Q: What is the target, and what is meant to bind it?

A: The target is a bacterial cyclophilin-like domain-containing protein, possibly just one domain of it. The binder is a nanobody, a single antibody domain with the binding loops CDR1, CDR2 and CDR3. All structures and binding effects described here come from computer prediction, not from experiments.

Q: Take these as the starting sequences.

Target: MEGKNKINIQIGENVLTATLVENSSAEALFAMLEAGPLTIHMNDYAGMEKVGSIGKLLPTNDQHIKAKPCDLILYLGDSLVIYYESNSWNFTRLGRIEGVTQKELKMILGRGDVTAVLTPAEKETN

Nanobody: EVQLVESGGGLVQAGGSLRLSCVASGIDISSDQLAWYRQPPGNERDWVATILEDGTKYADSVKGRFTVSRDNAKNTLYLQMNSLEPEDTATYYCWDRRSRIWGQGTLVTVSS

Predicted structure:
Amino acid sequence: MEGKNKINIQIGENVLTATLVENSSAEALFAMLEAGPLTIHMNDYAGMEKVGSIGKLLPTNDQHIKAKPCDLILYLGDSLVIYYESNSWNFTRLGRIEGVTQKELKMILGRGDVTAVLTPAEKETN
Amino acid sequence: EVQLVESGGGLVQAGGSLRLSCVASGIDISSDQLAWYRQPPGNERDWVATILEDGTKYADSVKGRFTVSRDNAKNTLYLQMNSLEPEDTATYYCWDRRSRIWGQGTLVTVSS
């Protein structure tokens, strides 16, 4: 049985766990994290998302989708987006934060900018 | 080359109205997500409004008073500001998310 890749996202004192989808974009992101932690300075945008540069251009798999709270999105191949509200656009899906509600996610993210540190997490087994 | 040029700022009395324009070149505003921001004197740039696929989002401080619209033939984004308050005093900027280009800004001063 094959498990999906998981990552940790540290924001302040909180650590969120996300499960990545199986596509070339998410695989490229995970490969970066295997080479070392990734620190992303993220801005709040439009009261719906935190967004920041990955610092590298990744493969895209854009589709017109409705991003929902807790979704992780790749925008324009170079930006990580954490949604805490909904938005529809041409996005590449990367994964989803697990184990928290929208309300809990918004509390962890807070107002304004955040710094996110991404690392690999232990894969879900079998 | 993407350029955004704001205009329409000026001095207005509290309770008054003003319409700002953002003329775009190098992009087609009908196919992009554009936003208005403002920077009050001595403060950081604050988000005001964003035009999205399924409507427009507004900051709480401006809801019901400000309205975003666009004229595709003129490639121009507008911000209609009504019931202006002294706290609305700021330099107003438009921003294109896809190109990440800012305009140069237009100053709005609201006096009591």

Where is the binding site?

A: It lies mostly on the target's strands, including Tyr45, Met48, Glu49, His64, Tyr75, Asp78, Ser79, Asn87 and Trp89, with Ala46, Gly47, Leu76 and Glu85 in loops. Numbering runs sequentially along each chain and follows no antibody scheme. Every substitution is in the nanobody, and each trial is compared with the parent sequence, the best design up to that point.

Q: How does Arg100Gln affect the predicted favorability of binding?

A: It drops sharply. In the parent sequence, Arg100 in CDR3 forms a salt bridge with the target's Asp78 and a hydrogen bond with its Ser79. Glutamine is shorter and neutral, and the variant cannot be placed reliably on the target. The positive charge and long reach probably both matter.

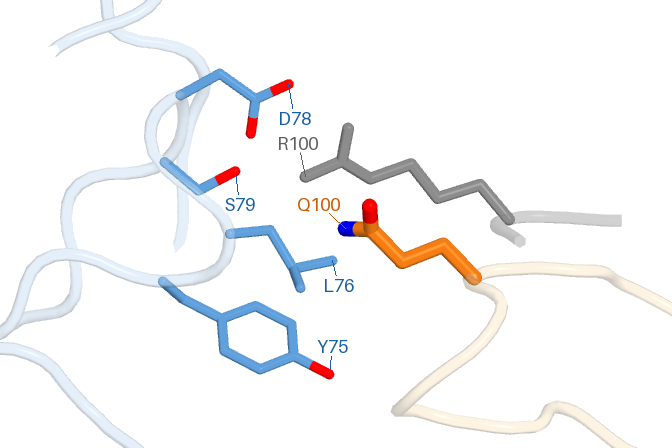
Arg100Gln is shown near Leu76, Asp78 and Ser79, with the old side chain gray, the new one orange and target residues blue. These views use one predicted model apiece and draw its polar contacts as dashes; only those that persist from model to model count as bonds in the text.

Q: Can Gln33Val + Arg97His out-bind the parent sequence?

A: No, it is predicted to fall far short. Gln33 in CDR1 rests on the target's Trp89, while Arg97 in CDR3 lies against the target's Tyr45 and Tyr75 and pairs with its Glu49. No dependable complex emerges. Histidine, shorter and mostly uncharged, is unlikely to keep that salt bridge, though valine may also contribute.

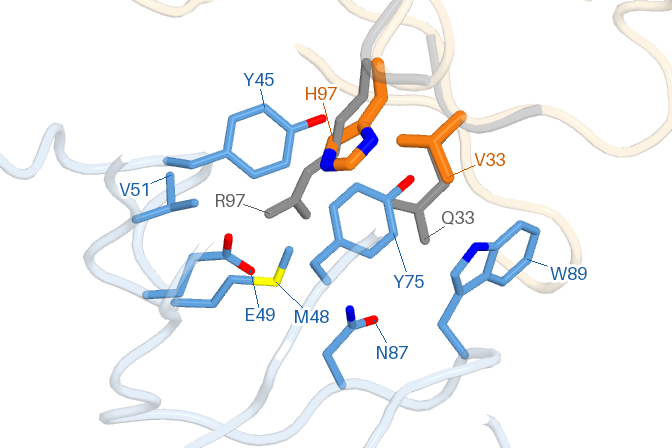
Gln33Val + Arg97His is laid onto the parent's pose near the target's Tyr45, Glu49, Tyr75 and Trp89.

Q: Is weaker binding predicted for Leu52Arg + Arg97Tyr?

A: No, comparable binding is predicted. Tyr97 gives up the salt bridge but hydrogen-bonds to the target's Glu49 and Tyr83 and nestles among its Met48, Tyr75, Trp89 and Phe91. In CDR2, Leu52 sits against the target's Met48, which Arg52 only grazes. Gains and losses seem to cancel, and the parent sequence stays.

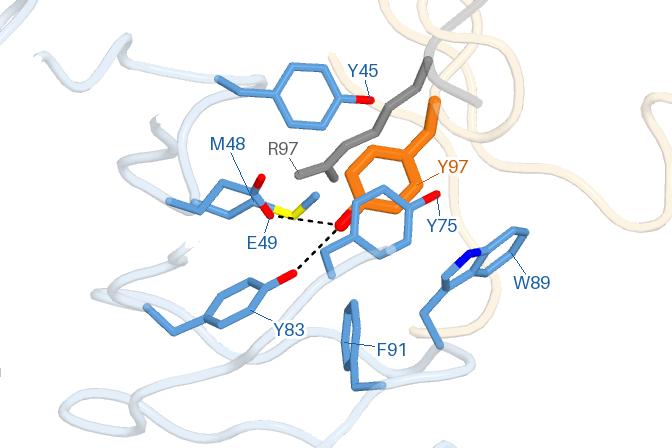
Arg97Tyr is shown with the target's Met48, Glu49, Tyr75, Tyr83, Trp89 and Phe91.

Q: Tell me whether Lys57Arg + Arg97Thr affects binding.

A: It seems to: predicted binding weakens greatly. Lys57 in CDR2 leans on the target's Met48, and arginine preserves its charge. Threonine at 97 is neutral and probably too short to span the target's Tyr45, Tyr75 and Glu49. That makes it the likelier cause, but the variant's placement is too uncertain to tell.

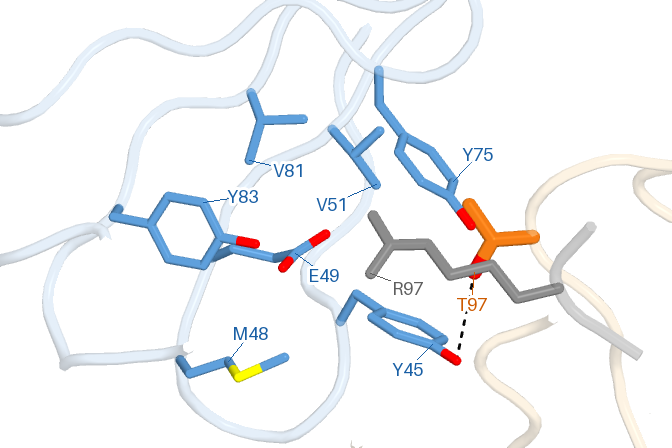
Arg97Thr is shown with the target's Tyr45, Glu49 and Tyr75.

Q: Does Ser31Leu weaken the interaction?

A: Yes, the modelled interaction weakens. Ser31 in CDR1 only brushes the target's Trp89, and with leucine there is no trustworthy binding arrangement. So faint an original contact does not explain the loss.

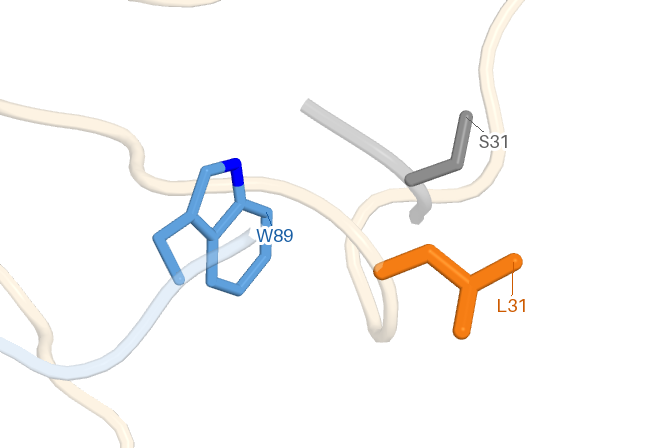
Ser31Leu is shown beside the target's Trp89.

Q: What does Ser31Arg + Arg97Tyr do to the favorability of binding?

A: The computed favorability falls steeply, and the nanobody's position becomes uncertain. The pair removes Arg97's salt bridge and puts a positive charge where Ser31 skims the target's Trp89. Tyr97 is tolerated alongside Arg52, so either Arg31 is harmful or the tyrosine depends on that earlier partner.

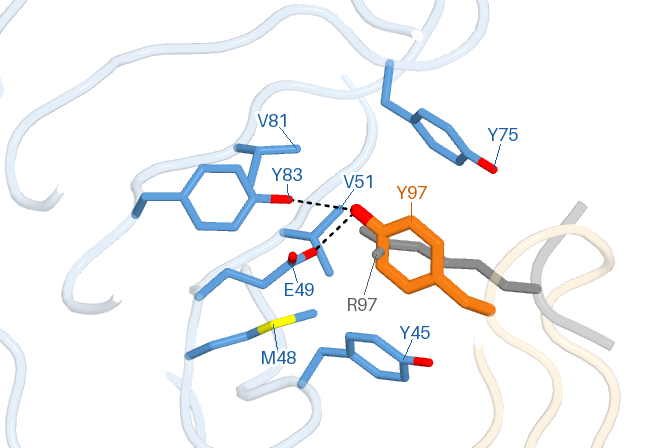
Arg97Tyr is shown among the target's Tyr45, Glu49, Tyr75 and Tyr83.

Q: Can Lys57Leu + Arg97Ser beat the parent sequence?

A: No, its predicted binding is far weaker, with no convincing fit. Leucine could in principle replace lysine against the target's Met48, but lacks its charge. Serine offers neither arginine's surface for the target's Tyr45 and Tyr75 nor a charge for its Glu49. Either substitution could contribute.

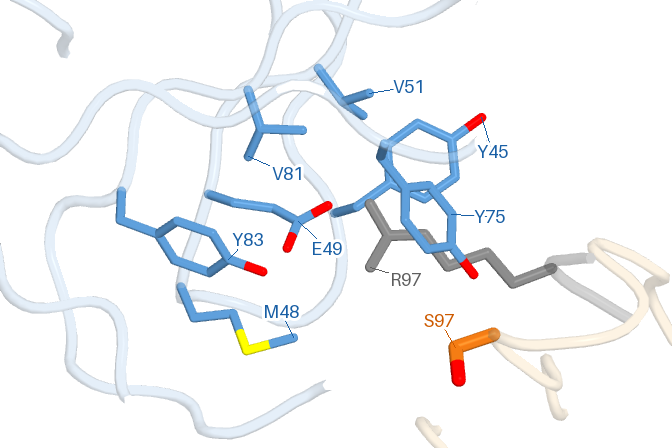
Arg97Ser is shown with the target's Tyr45, Glu49 and Tyr75.

Q: Is Ser31Leu + Leu52His predicted to bind less well?

A: Yes, weaker binding is predicted, and the complex is unreliable. Histidine puts a polar ring where Leu52 makes hydrophobic contact with the target's Met48. Ser31Leu is already unfavorable alone, however, so this trial says little about histidine beyond its failure to rescue the variant.

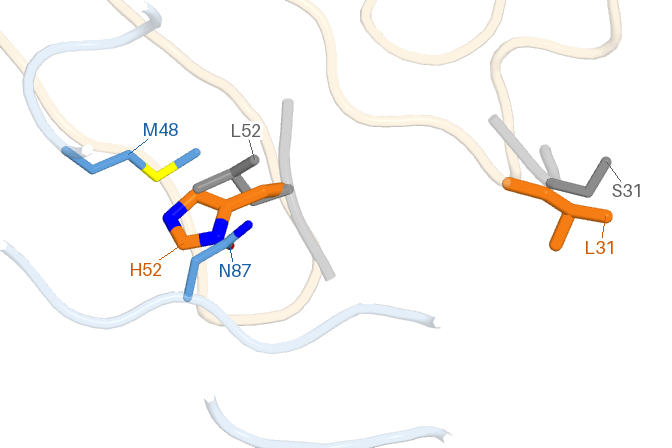
Ser31Leu + Leu52His is shown with the target's Met48 and Asn87.

Q: Does Ala35Leu + Arg100Gln affect how the nanobody binds?

A: It appears to: modelled binding is much weaker, with no clear placement. Ala35 in CDR1 lies just within reach of the target's Tyr45, and leucine adds bulk there. Arg100Gln, which removes the salt bridge to the target's Asp78, causes a large loss alone, so leucine's own effect stays hidden.

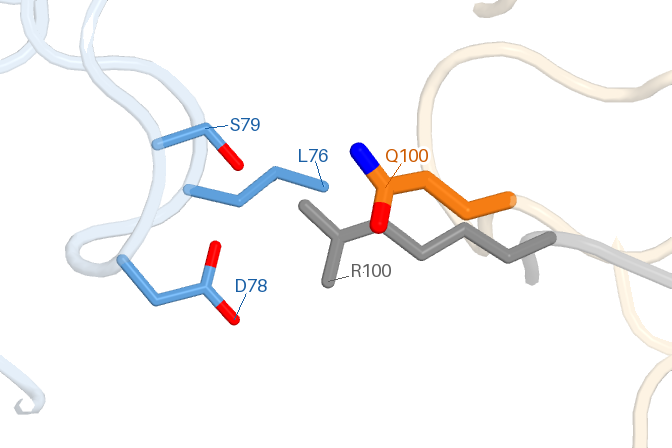
Arg100Gln is shown with the target's Leu76, Asp78 and Ser79.

Q: Does Lys57Tyr loosen the interaction?

A: Yes, it is predicted to. Lys57 rests on the target's Met48, whereas the tyrosine finds no lasting partner. The nanobody's Glu53 also loses its hydrogen bond to the target's His64 and its contact with Trp89. New contacts elsewhere, including framework Tyr37 against the target's Asp44 and Tyr45, apparently do not compensate.

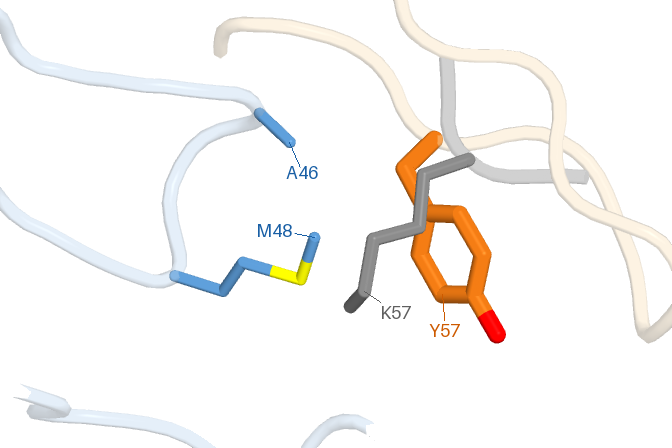
Lys57Tyr is shown near the target's Ala46 and Met48.

Q: How is the favorability of binding affected by Arg98Pro?

A: It goes up in the prediction. Arg98 in CDR3 lies against the target's Leu76, while proline meets its Trp89 instead, and the nanobody's Glu53 loses contact with that tryptophan. Proline's ring suits an aromatic surface and may also stiffen the loop. This variant becomes the parent sequence.

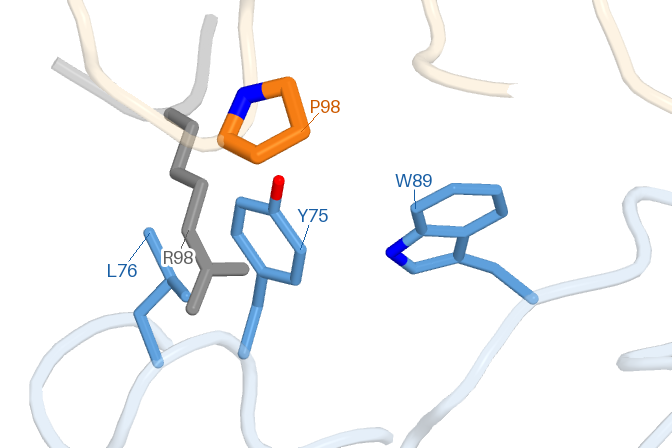
Arg98Pro is shown with the target's Tyr75, Leu76 and Trp89.

Q: Can Leu52Gln + Pro98Trp out-bind this parent sequence?

A: No, it falls well short in the prediction and has no reliable binding position. Glutamine makes the side chain facing the target's Met48 polar, and tryptophan replaces the compact proline against its Trp89. Lost packing, crowding or a looser loop could each be responsible.

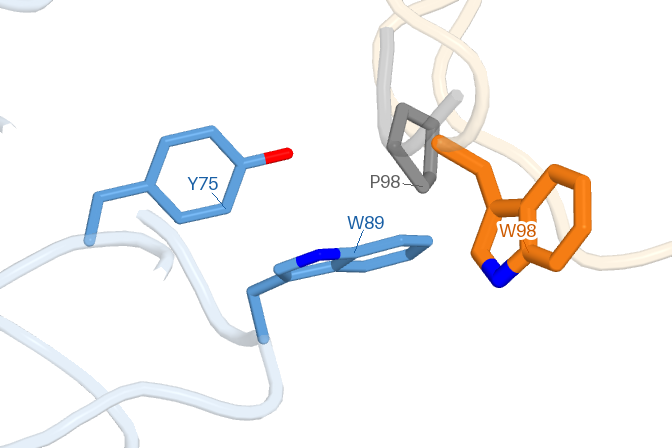
Pro98Trp is shown beside the target's Tyr75 and Trp89.

Q: Would Thr50Trp + Glu53Ile be predicted to bind less well?

A: Yes, much weaker binding is predicted, and the arrangement is uncertain. Both positions are in CDR2. In this parent, Thr50 lightly touches the target's Tyr45 and Ala46, where tryptophan may not fit. Isoleucine cannot make Glu53's side-chain hydrogen bond to the target's His64. The effects cannot be separated.

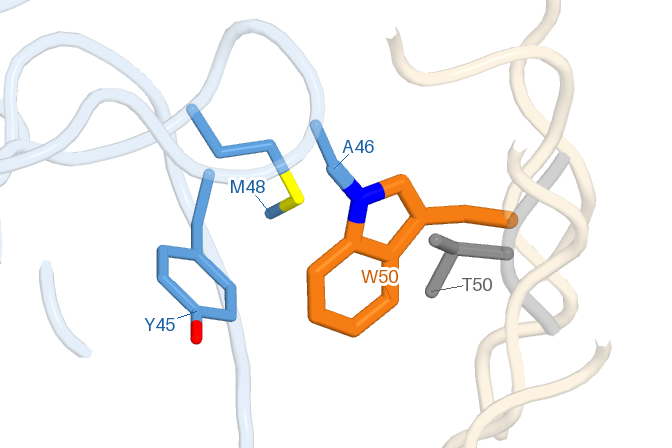
Thr50Trp is shown with the target's Tyr45, Ala46 and Met48.

Q: Tell me whether Gln33Leu + Pro98Val changes binding.

A: It seems to: computed binding weakens sharply, leaving no credible complex. Gln33 here skims the target's Tyr45, Met48, Asn87 and Trp89, and leucine removes its polar tip. Valine gives up the ring that Pro98 sets against that tryptophan. Simply offering hydrophobic side chains does not seem to be enough.

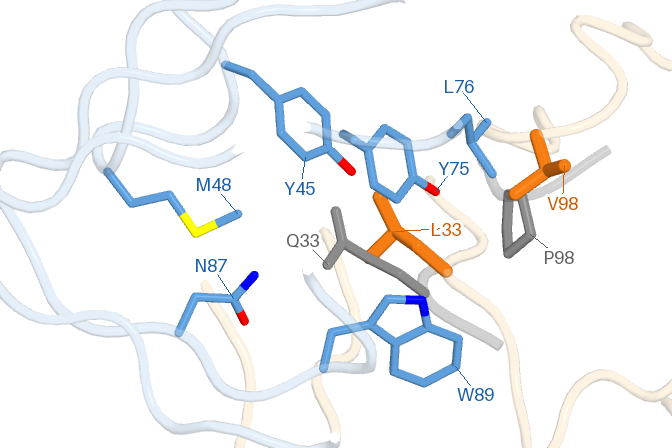
Gln33Leu + Pro98Val is laid onto the parent's pose near the target's Tyr45, Met48, Asn87 and Trp89.

Q: Does Ser31Asp + Ala35Thr weaken the interaction?

A: No, the predicted interaction tightens greatly. Where Ala35 only grazes the target's Tyr45, threonine's hydroxyl can reach it and forms a hydrogen bond. Asp31, like serine, just brushes the target's Trp89. The new bond is the most visible explanation, although neither substitution is tested alone. Both enter the parent sequence.

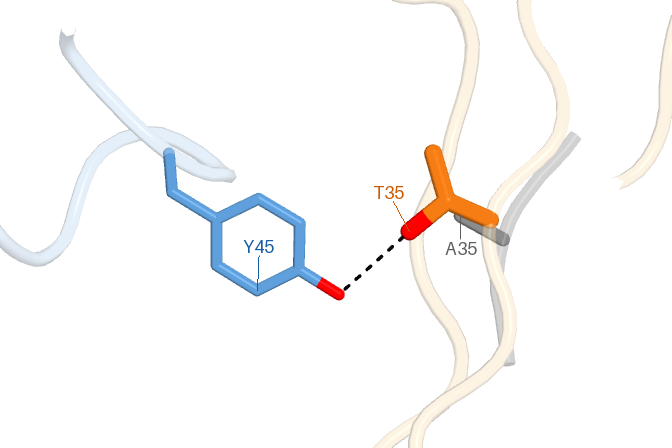
Ala35Thr is shown beside the target's Tyr45.

Q: How does Lys57Arg on its own affect the favorability of binding?

A: The predicted favorability rises. Arginine keeps lysine's contact with the target's Met48 and also reaches its Glu85, an acidic neighbor suited to a long, positive side chain. This suggests that Arg97Thr drives the loss in the earlier pairing, although the parent differs. Arg57 is carried forward.

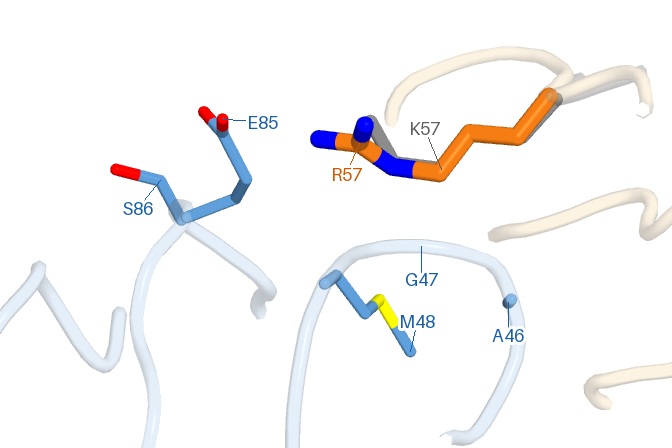
Lys57Arg is shown with the target's Ala46, Gly47, Met48 and Glu85.

Q: Can Leu52Ile + Glu53Pro outdo the parent sequence?

A: No, it is predicted to fall short. Isoleucine keeps leucine's contact with the target's Met48. Proline meets the target's Trp89 but loses the hydrogen bond and packing that Glu53 has with its His64. That loss is the likelier cause, though the trial does not isolate it.

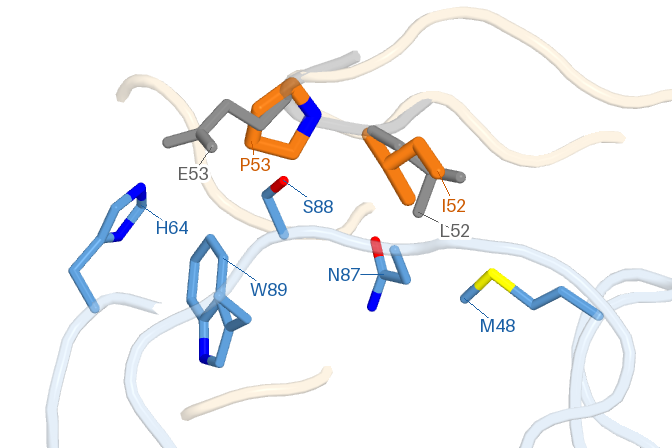
Leu52Ile + Glu53Pro is shown with the target's Met48, His64 and Trp89.

Q: Is weaker binding predicted with Gln33Asn + Arg100Asp?

A: Yes, the predicted binding is weaker. Asn33 trades glutamine's contact with the target's Trp89 for a hydrogen bond to its Asn87, which the nanobody's Leu52 now touches too. Asp100 loses arginine's hold on the target's Leu76, Asp78 and Ser79. Putting a negative charge near Asp78 probably outweighs any gain.

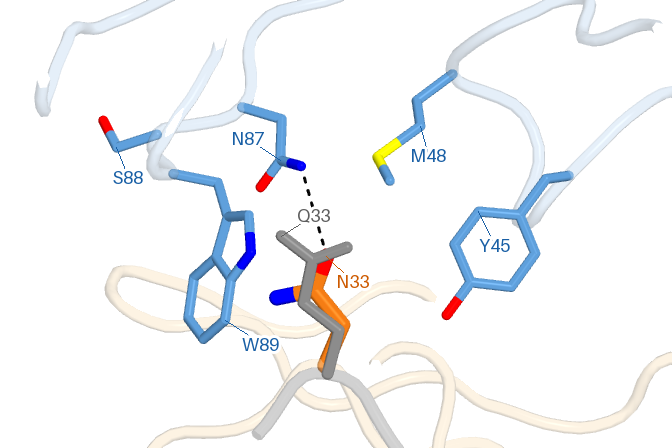
Gln33Asn is shown with the target's Asn87, Ser88 and Trp89.

Q: Tell me whether Asp31Tyr + Gln33Glu affects binding.

A: It seems to: predicted binding improves. Glu33 leaves the target's Trp89 and hydrogen-bonds to its Asn87, whose amide suits a carboxylate, while the nanobody's Glu53 regains contact with Trp89. Tyr31 only grazes that tryptophan, as aspartate does. The contacts point toward position 33 without isolating it, and both substitutions are kept.

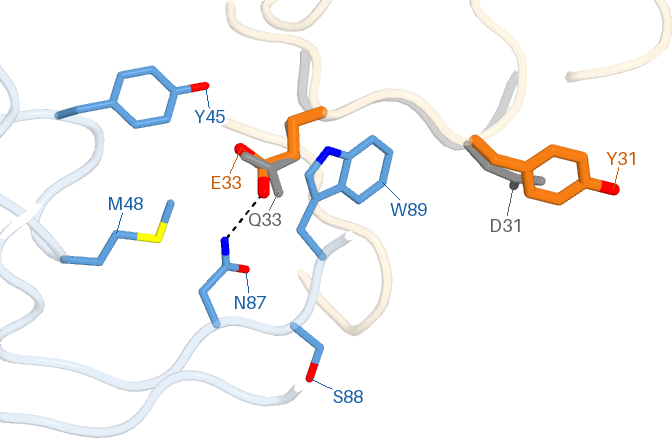
Asp31Tyr + Gln33Glu is shown with the target's Asn87, Ser88 and Trp89.

Q: Which design is best overall?

A: It is the one carrying Ser31Tyr + Gln33Glu + Ala35Thr + Lys57Arg + Arg98Pro. Its interface is modelled with confidence, and it is predicted to bind far better than the starting nanobody.

Final sequence: EVQLVESGGGLVQAGGSLRLSCVASGIDISYDELTWYRQPPGNERDWVATILEDGTRYADSVKGRFTVSRDNAKNTLYLQMNSLEPEDTATYYCWDRPSRIWGQGTLVTVSS

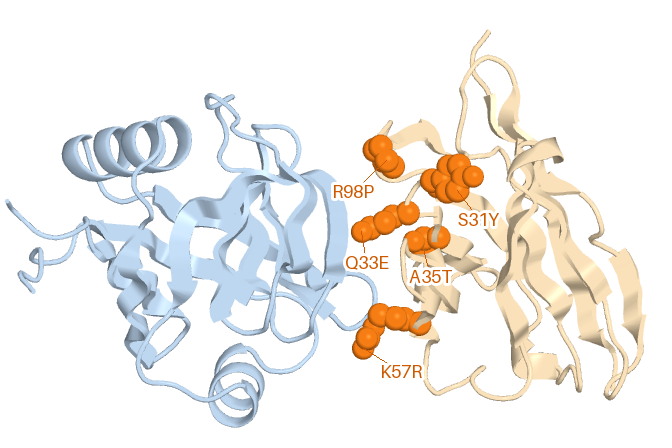
The final complex is shown with the target pale blue, the nanobody pale orange and the side chains that differ from the start as orange spheres.

Q: What does this target want from a binder?

A: The predictions favor long, positive side chains at nanobody positions 97, 100 and 57. Arg97 pairs with the target's Glu49 while lying against its Tyr45 and Tyr75, and Arg100 engages its Asp78, Ser79 and Leu76. In the final design, Arg57 touches the target's Met48 and Glu85 and hydrogen-bonds to the backbone of its Ala46 and Gly47.

They also favor well-placed polar groups: Thr35 for the target's Tyr45, Glu33 for its Asn87 and Glu53 for its His64, though the evidence for each comes from paired substitutions. Hydrophobic support comes from the nanobody's Trp47, Leu52 and Trp95, against the target's Ala46, Met48 and Tyr45 respectively. Proline is favored at 98, perhaps for loop shape, since its Trp89 contact is not evident in the final complex. Position 31 follows no simple rule.

The clearest things to avoid are losing the positive charge at 100, tyrosine at 57 and leucine at 31. Short side chains at 97, hydrophobic ones at 33 and replacements for Glu53 also fare poorly in the predictions, though only ever in combination with another substitution.